An arginine stands out at the edge of a patch of isoleucines and leucines on the target, the activator of the mannose operon, a BglG-family transcriptional antiterminator from Staphylococcus. A 77-residue minibinder lays its fourth helix along this patch.

Target sequence: MNLIKIQTIRKRGAIMLVRHAKLIRLLLNNSNHYLSADEIASYLNVSNRTVRNDIKYINSEIINHLITSVKGKGYKLNHDHYDETELETLVHSFLTKENEKLMKLGYELLMYQKPNTIDQIESEFMITKTEAYDYLNRIKAWCASFDINVDVIKKKGVTVVGNEMNIRNAILHLNQLSNKEKTVEAFILNEIPQAHIKSICYIIKNRLEQHHLFTSDMRIQQLLIHLIIIIKRKKQVKIHG

Starting binder: MTKREILVKLFVGMGLTEDEAKEFYEAIKDGNEAMDKYIALMSEDEDEPTDDEIIALADIMAQLVLDQKDYFDKKNQ

Structure prediction before any mutation:
Amino acid sequence: MNLIKIQTIRKRGAIMLVRHAKLIRLLLNNSNHYLSADEIASYLNVSNRTVRNDIKYINSEIINHLITSVKGKGYKLNHDHYDETELETLVHSFLTKENEKLMKLGYELLMYQKPNTIDQIESEFMITKTEAYDYLNRIKAWCASFDINVDVIKKKGVTVVGNEMNIRNAILHLNQLSNKEKTVEAFILNEIPQAHIKSICYIIKNRLEQHHLFTSDMRIQQLLIHLIIIIKRKKQVKIHG
Amino acid sequence: MTKREILVKLFVGMGLTEDEAKEFYEAIKDGNEAMDKYIALMSEDEDEPTDDEIIALADIMAQLVLDQKDYFDKKNQ
Repeated sequence: MNLIKIQTIRKRGAIMLVRHAKLIRLLLNNSNHYLSADEIASYLNVSNRTVRNDIKYINSEIINHLITSVKGKGYKLNHDHYDETELETLVHSFLTKENEKLMKLGYELLMYQKPNTIDQIESEFMITKTEAYDYLNRIKAWCASFDINVDVIKKKGVTVVGNEMNIRNAILHLNQLSNKEKTVEAFILNEIPQAHIKSICYIIKNRLEQHHLFTSDMRIQQLLIHLIIIIKRKKQVKIHG
Repeated sequence: MTKREILVKLFVGMGLTEDEAKEFYEAIKDGNEAMDKYIALMSEDEDEPTDDEIIALADIMAQLVLDQKDYFDKKNQ
């Protein structure tokens, strides 16, 4: 075995799309055999022409000679030209960052009904107008399962319409917007200082135990998460009657 | 949302079934100190929660868990 020369993966201002990262991940997961253009196109839900253009772009602009092509067999990662750990880390980091932006936009729209305009989304999340609409469409489709309407309305901007129970339920399930189990709890708990979290958990646990009710850490965390949602959503809800 | 709707949804979020939450609400609707504190706190018009409000809500939620346990334990006697 010739020792593979480890090349540092270098980002030189080249733009990697989510589609490119998914293509590379597909090849990583199938590193022992070739995949046809048809198989890749089907997985990515694009045309074969798009697959060929993506592979050309990846090989020339992202990682030189990353993907090998054999006529009659298809496409496969070139094992001699990549470090598996570095490539996995690159793809994971990129997709995780994209999922984090998507989750954060969904969170802010549901929790605060902000940002209200496409321009604000572009500037806050450092994304293009096209990406902002893509995120909104994905959030809209997901929110529909909770009976929540997220839409861009002329002269009103981005709107979120749904009853409070459905909005709170959607917030609790925000991790569904992620391809990875990055829990919404960690995301929500960052809204409150760690010292307060410890104090809240201590108060709940200590009071229940004084009355001989021993409850799981998971149940205490669920109560804490609901408490935070209630506090943050308080301004958006008025009690009538 | 009505007071009943808000409280039933709170109790479901705390872990009761919908039927249990409705039953518990009916049992305490005429007087419960923790319930009254919750409604009073949620009726305040503040821009951002204070540290004291967060701590008060934690204490309210713990007391409501205890009140729920007491109610359902006595029901099963």

All structures and binding effects here are computed rather than measured, and may be mistaken. Each trial mutates the template, the best design so far, and is compared with it.

## Trial 1: position 38

With Y38→I, the design is a poorer predicted binder. The tyrosine, in the binder's third helix, rests on target I230. Isoleucine may lack the ring's reach, but the variant cannot be placed reliably on the target, so this remains a guess.

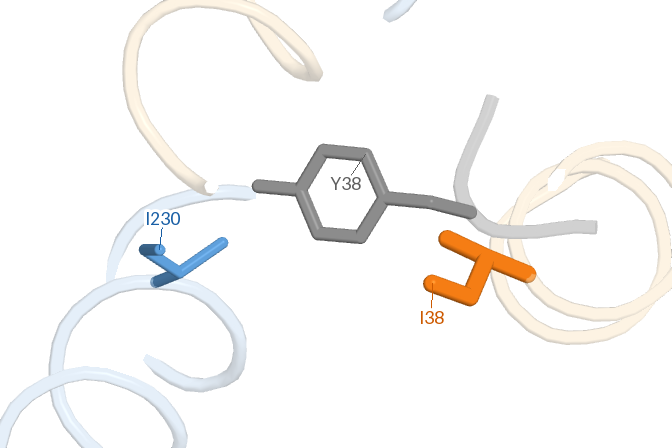
Y38→I near target I230, with the old side chain gray, the new one orange and the target blue. Dashes in these pictures mark polar contacts in a single prediction; the description keeps to bonds found in a majority of the models.

## Trial 2: positions 51 and 58

D51→Q and A58→Y together make predicted affinity decrease sharply. In the template's fourth helix, D51 hydrogen-bonds to target H196, and A58 fits against target I200 and I204. The variant has no dependable binding model. A tyrosine in place of a methyl group plausibly forces the helices apart, though neither mutation is tested alone.

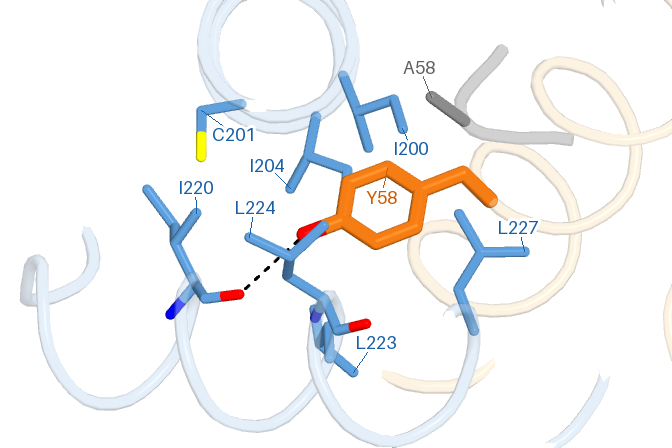
A58→Y among target I200, I204, L223 and L227.

## Trial 3: positions 44 and 61

E44→Q with M61→L leaves predicted affinity about the same. The new loop glutamine makes a backbone hydrogen bond to target K234, which loses its salt bridge to binder E53. In the fourth helix, leucine keeps methionine's contact with target L227 but not with L223. Gains and losses may cancel, and the starting design remains the template.

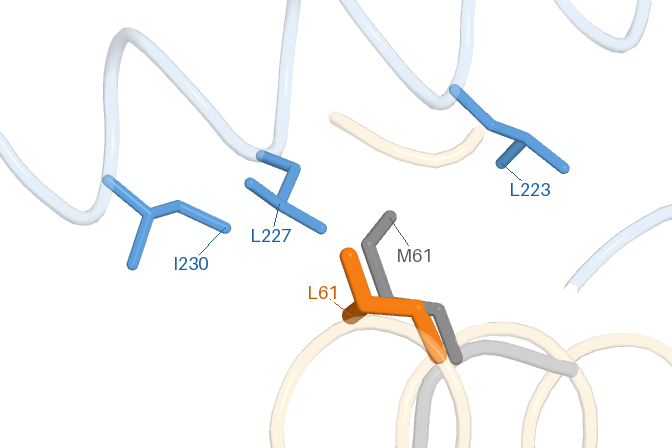
M61→L beside target L223, L227 and I230.

## Trial 4: position 66

The L66→V variant is predicted to bind much more tightly and becomes the template. Leucine, late in the fourth helix, touches target L208, H211 and L213, whereas valine here touches only H211. Elsewhere, binder V65 reaches target L223, binder I6 meets target V237, and binder M1 pairs its backbone with that of target K238. Relieving crowding near L208 may let the whole binder settle more closely.

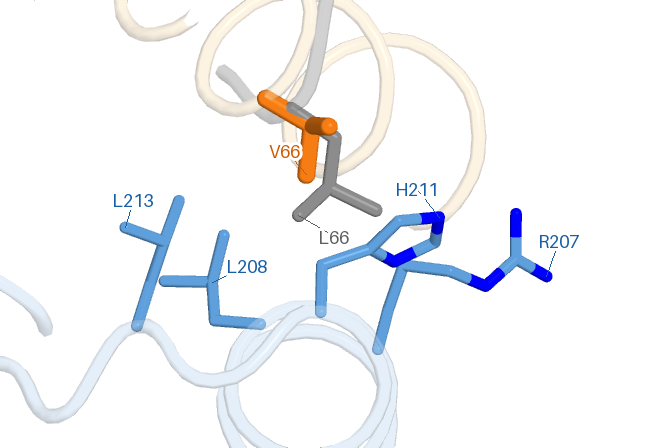
L66→V beside target L208, H211 and L213.

## Trial 5: position 62

After A62→V, the design is expected to be a much weaker binder. The alanine, a helical turn before V66, lies against target I204 and R207. Valine keeps these and adds L208, but binder A58 loses target I200 and I203, and binder M1 loses target V237. The extra bulk appears to prop the helix away from the surface.

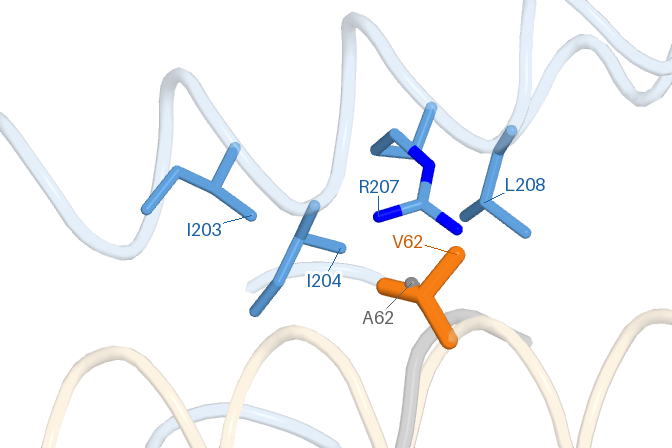
A62→V near target I204, R207 and L208.

## Trial 6: positions 9 and 55

K9→L and I55→F give a far better predicted binder, and both enter the template. In the first helix, leucine retains lysine's contacts with target E164 and M165 and adds R168, whose charge could repel a lysine. In the fourth, isoleucine meets only target I203, while phenylalanine also spreads over H196, S199 and I200. Either mutation could help by burying more nonpolar surface, and their contributions cannot be separated.

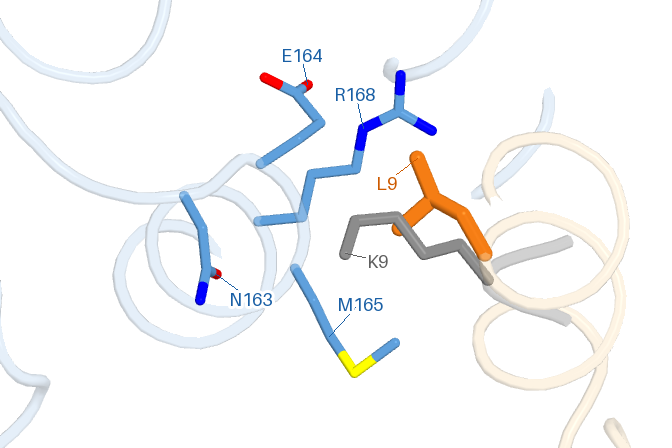
K9→L beside target E164, M165 and R168.

## Trial 7: position 6

I6→A has little effect on predicted affinity. Alanine, in the first helix, still touches target I239 but gives up V237, and some contacts elsewhere lapse, including that of binder L57 with target I230. The full isoleucine side chain seems dispensable, although the template keeps it.

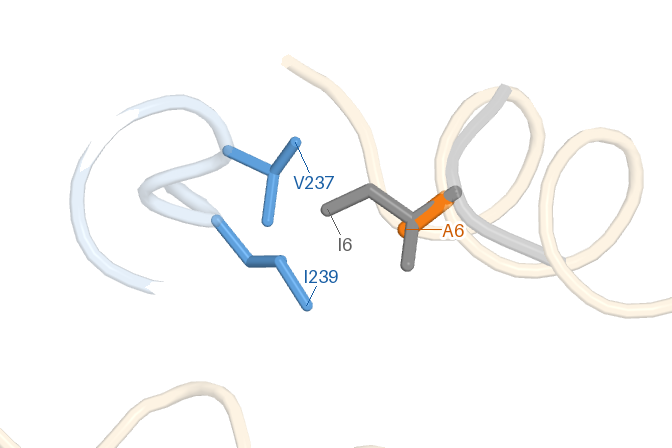
I6→A next to target V237 and I239.

## Trial 8: positions 6 and 51

With I6→M and D51→A, the design is predicted to bind about as tightly as the template. Methionine contacts target I239 but not V237, and alanine only grazes target H196, forfeiting aspartate's hydrogen bond. That bond appears to matter little, which points to A58→Y as the likelier cause of the decline in trial 2.

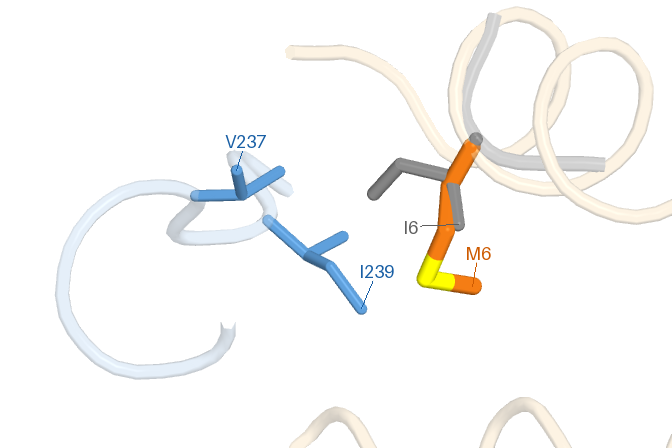
I6→M next to target V237 and I239.

## Trial 9: positions 54 and 61

I54→R and M61→R yield a far poorer predicted binder. In the template these fourth-helix residues face the hydrophobic patch, I54 against target I200 and I231, and M61 against target L223, L227 and I230. No trustworthy placement emerges for the variant. Burying a long, charged side chain there is probably costly, but the cost cannot be assigned to either position.

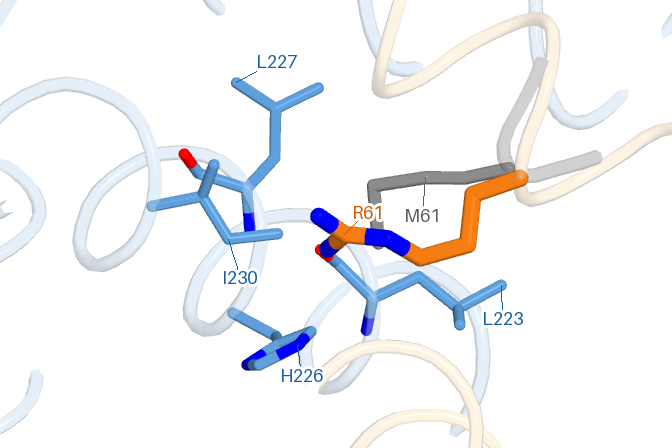
M61→R, with the variant laid onto the template's pose, near target L223, H226, L227 and I230.

## Trial 10: positions 9 and 42

For L9→I with M42→Q, predicted affinity holds steady. Isoleucine meets target E164, M165 and R168 just as leucine does, suggesting that either branching pattern suits. In the third helix, glutamine trades methionine's packing against target I230 and K234 for contact with I239 and a hydrogen bond to the V237 backbone.

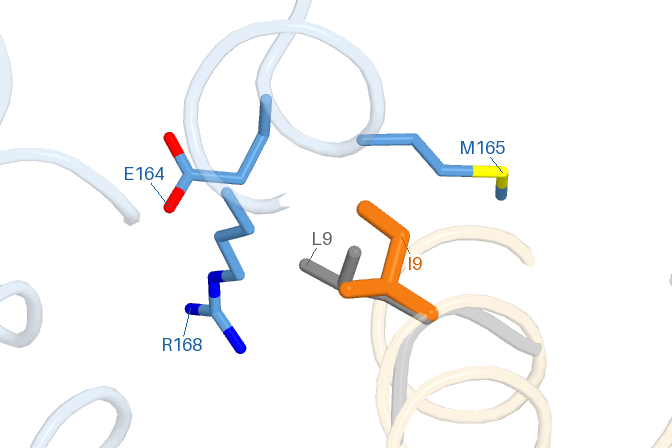
L9→I beside target E164, M165 and R168.

## Trial 11: position 28

I28→Q produces a comparable predicted binder. This second-helix position makes no lasting contact with the target as either residue, which probably explains the indifference to polarity.

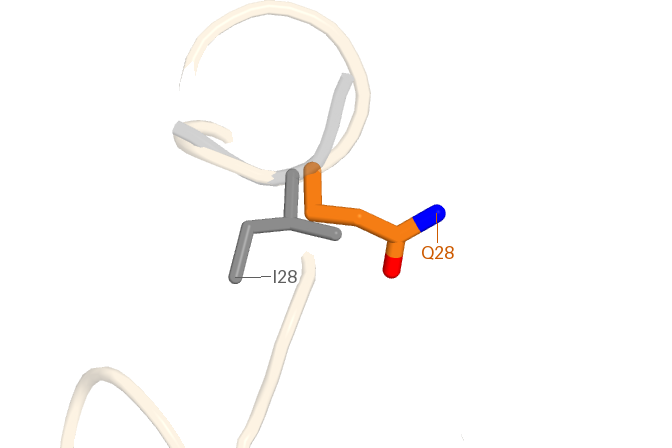
I28→Q, with no target residue near enough to be drawn.

## Trial 12: positions 13 and 66

G13→S and V66→Q leave the expected binding strength essentially unchanged. Serine, in the first helix, settles against target H226 with a backbone hydrogen bond, where glycine hardly makes contact. Glutamine touches target H211 and L213, as valine does in the current template. Unlike leucine, neither engages target L208, so staying clear of it may matter more than being small.

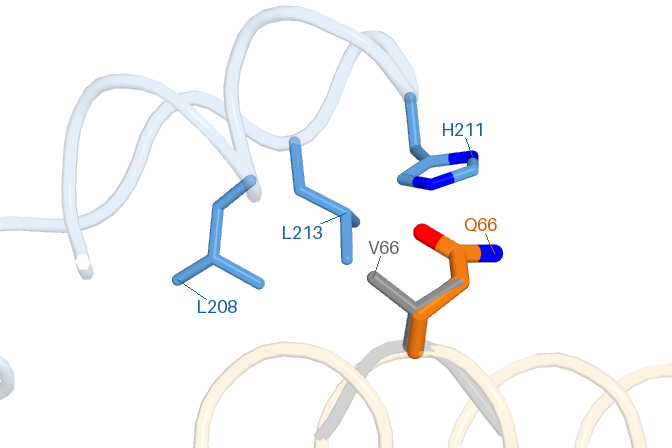
V66→Q beside target L208, H211 and L213.

## Trial 13: positions 1 and 54

The pair M1→F and I54→K is predicted to bind much like the template. At the binder's N terminus, phenylalanine keeps the contacts with target V237 and K238, and adds E164 and a backbone hydrogen bond to H240. Lysine retains target I231 but loses I200. Position 54 can evidently hold a charge in this setting, which casts suspicion on M61→R in trial 9, although the gains at F1 could mask a penalty.

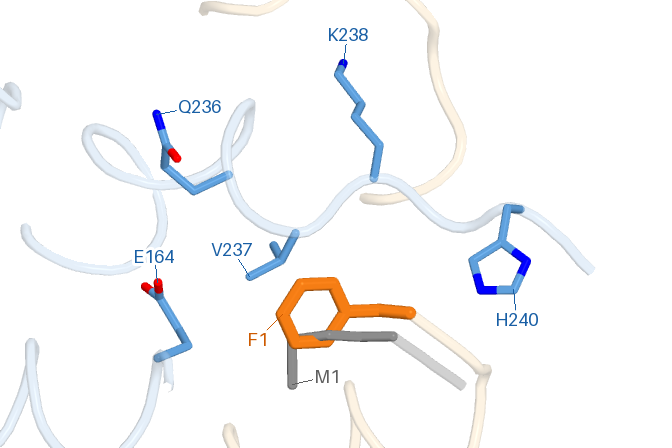
M1→F among target E164, V237, K238 and H240.

## Trial 14: positions 45 and 55

With D45→A and F55→M, predicted affinity scarcely moves. The loop aspartate has no stable target partner in this template, and alanine merely brushes target K238. Methionine covers target H196, S199, I200 and I203 as phenylalanine does, so reach may count for more than aromaticity.

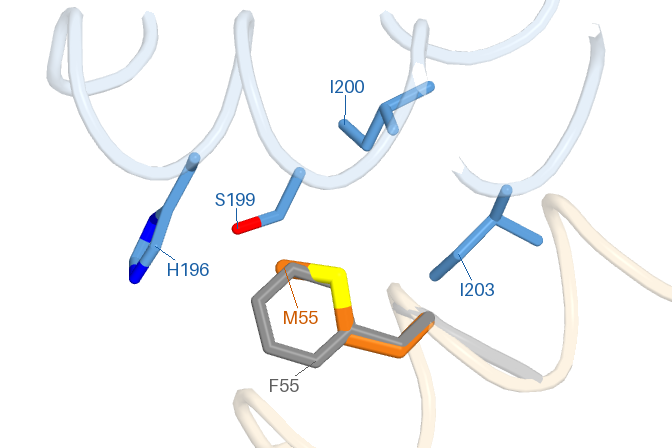
F55→M against target H196, S199, I200 and I203.

## Trial 15: position 6

I6→F is expected to make the binder neither stronger nor weaker. The ring preserves isoleucine's contacts with target V237 and I239. Binder E48 gains a salt bridge to target K232, while binder L57 loses target L227 and I230. Position 6 thus seems to accept nonpolar side chains of very different sizes.

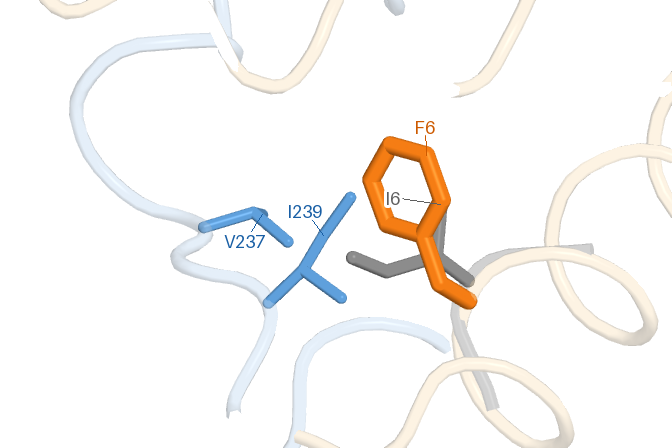
I6→F next to target V237 and I239.

## Trial 16: positions 43 and 47

S43→V and D47→Y result in similar predicted affinity. Valine, ending the third helix, leans on target I239, which serine only skims. In the following loop, tyrosine exchanges aspartate's contact with target K235 for a backbone hydrogen bond to target K234. Binder D45 also gains such a bond as E44 and E46 lose theirs, suggesting a loop with several equivalent arrangements.

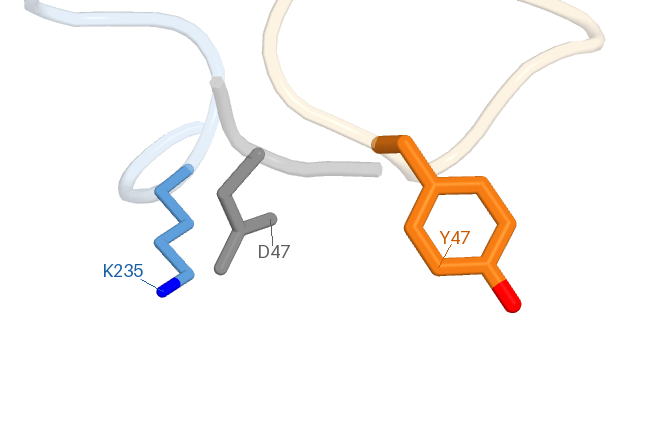
D47→Y near target K235.

## Trial 17: position 42

M42→Q alone is about as good a predicted binder as the template. As in trial 10, the residue leaves target I230 and K234 for I239 and a hydrogen bond to the V237 backbone, while binder D47 gains a salt bridge to target K238. The new interactions plausibly offset the lost packing.

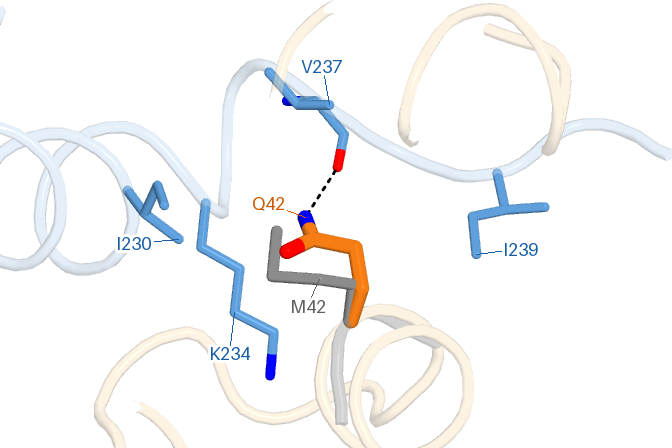
M42→Q among target I230, K234, V237 and I239.

## What the predictions favor

The best design is the template from trial 6, which carries K9→L, I55→F and L66→V and is predicted to bind far more tightly than the start.

Its sequence: MTKREILVLLFVGMGLTEDEAKEFYEAIKDGNEAMDKYIALMSEDEDEPTDDEIFALADIMAQLVVDQKDYFDKKNQ

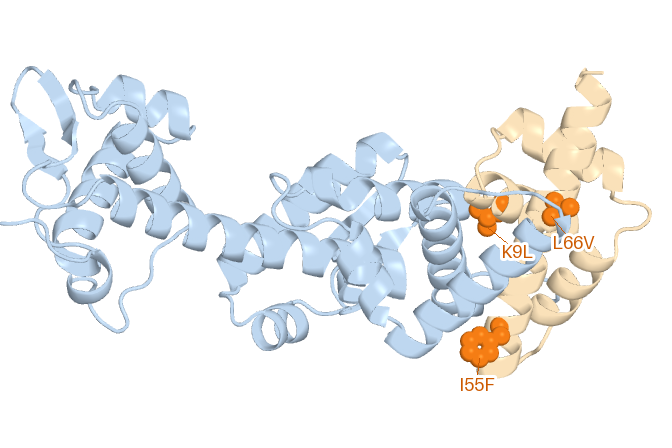
The final complex, with the target pale blue, the binder pale orange and side chains that differ from the start as orange spheres.

The predictions favor an interface carried by the binder's fourth helix, with I54, L57, M61 and V65 covering the target's isoleucines and leucines, and D59 and Q63 making polar contacts with the bordering arginine, target R207. They favor alanine at binder positions 58 and 62, where the helices approach closely, and valine or glutamine over leucine at 66. A branched nonpolar residue at 9 together with phenylalanine or methionine at 55 is preferred, as is tyrosine over isoleucine at 38.

Binder positions 1, 6, 28, 42 and 51 and the loop after the third helix tolerate the substitutions tried. The changes to avoid, by these predictions, are added bulk at 62 and probably 58, and paired arginines at 54 and 61, where the target offers a close-fitting hydrophobic surface.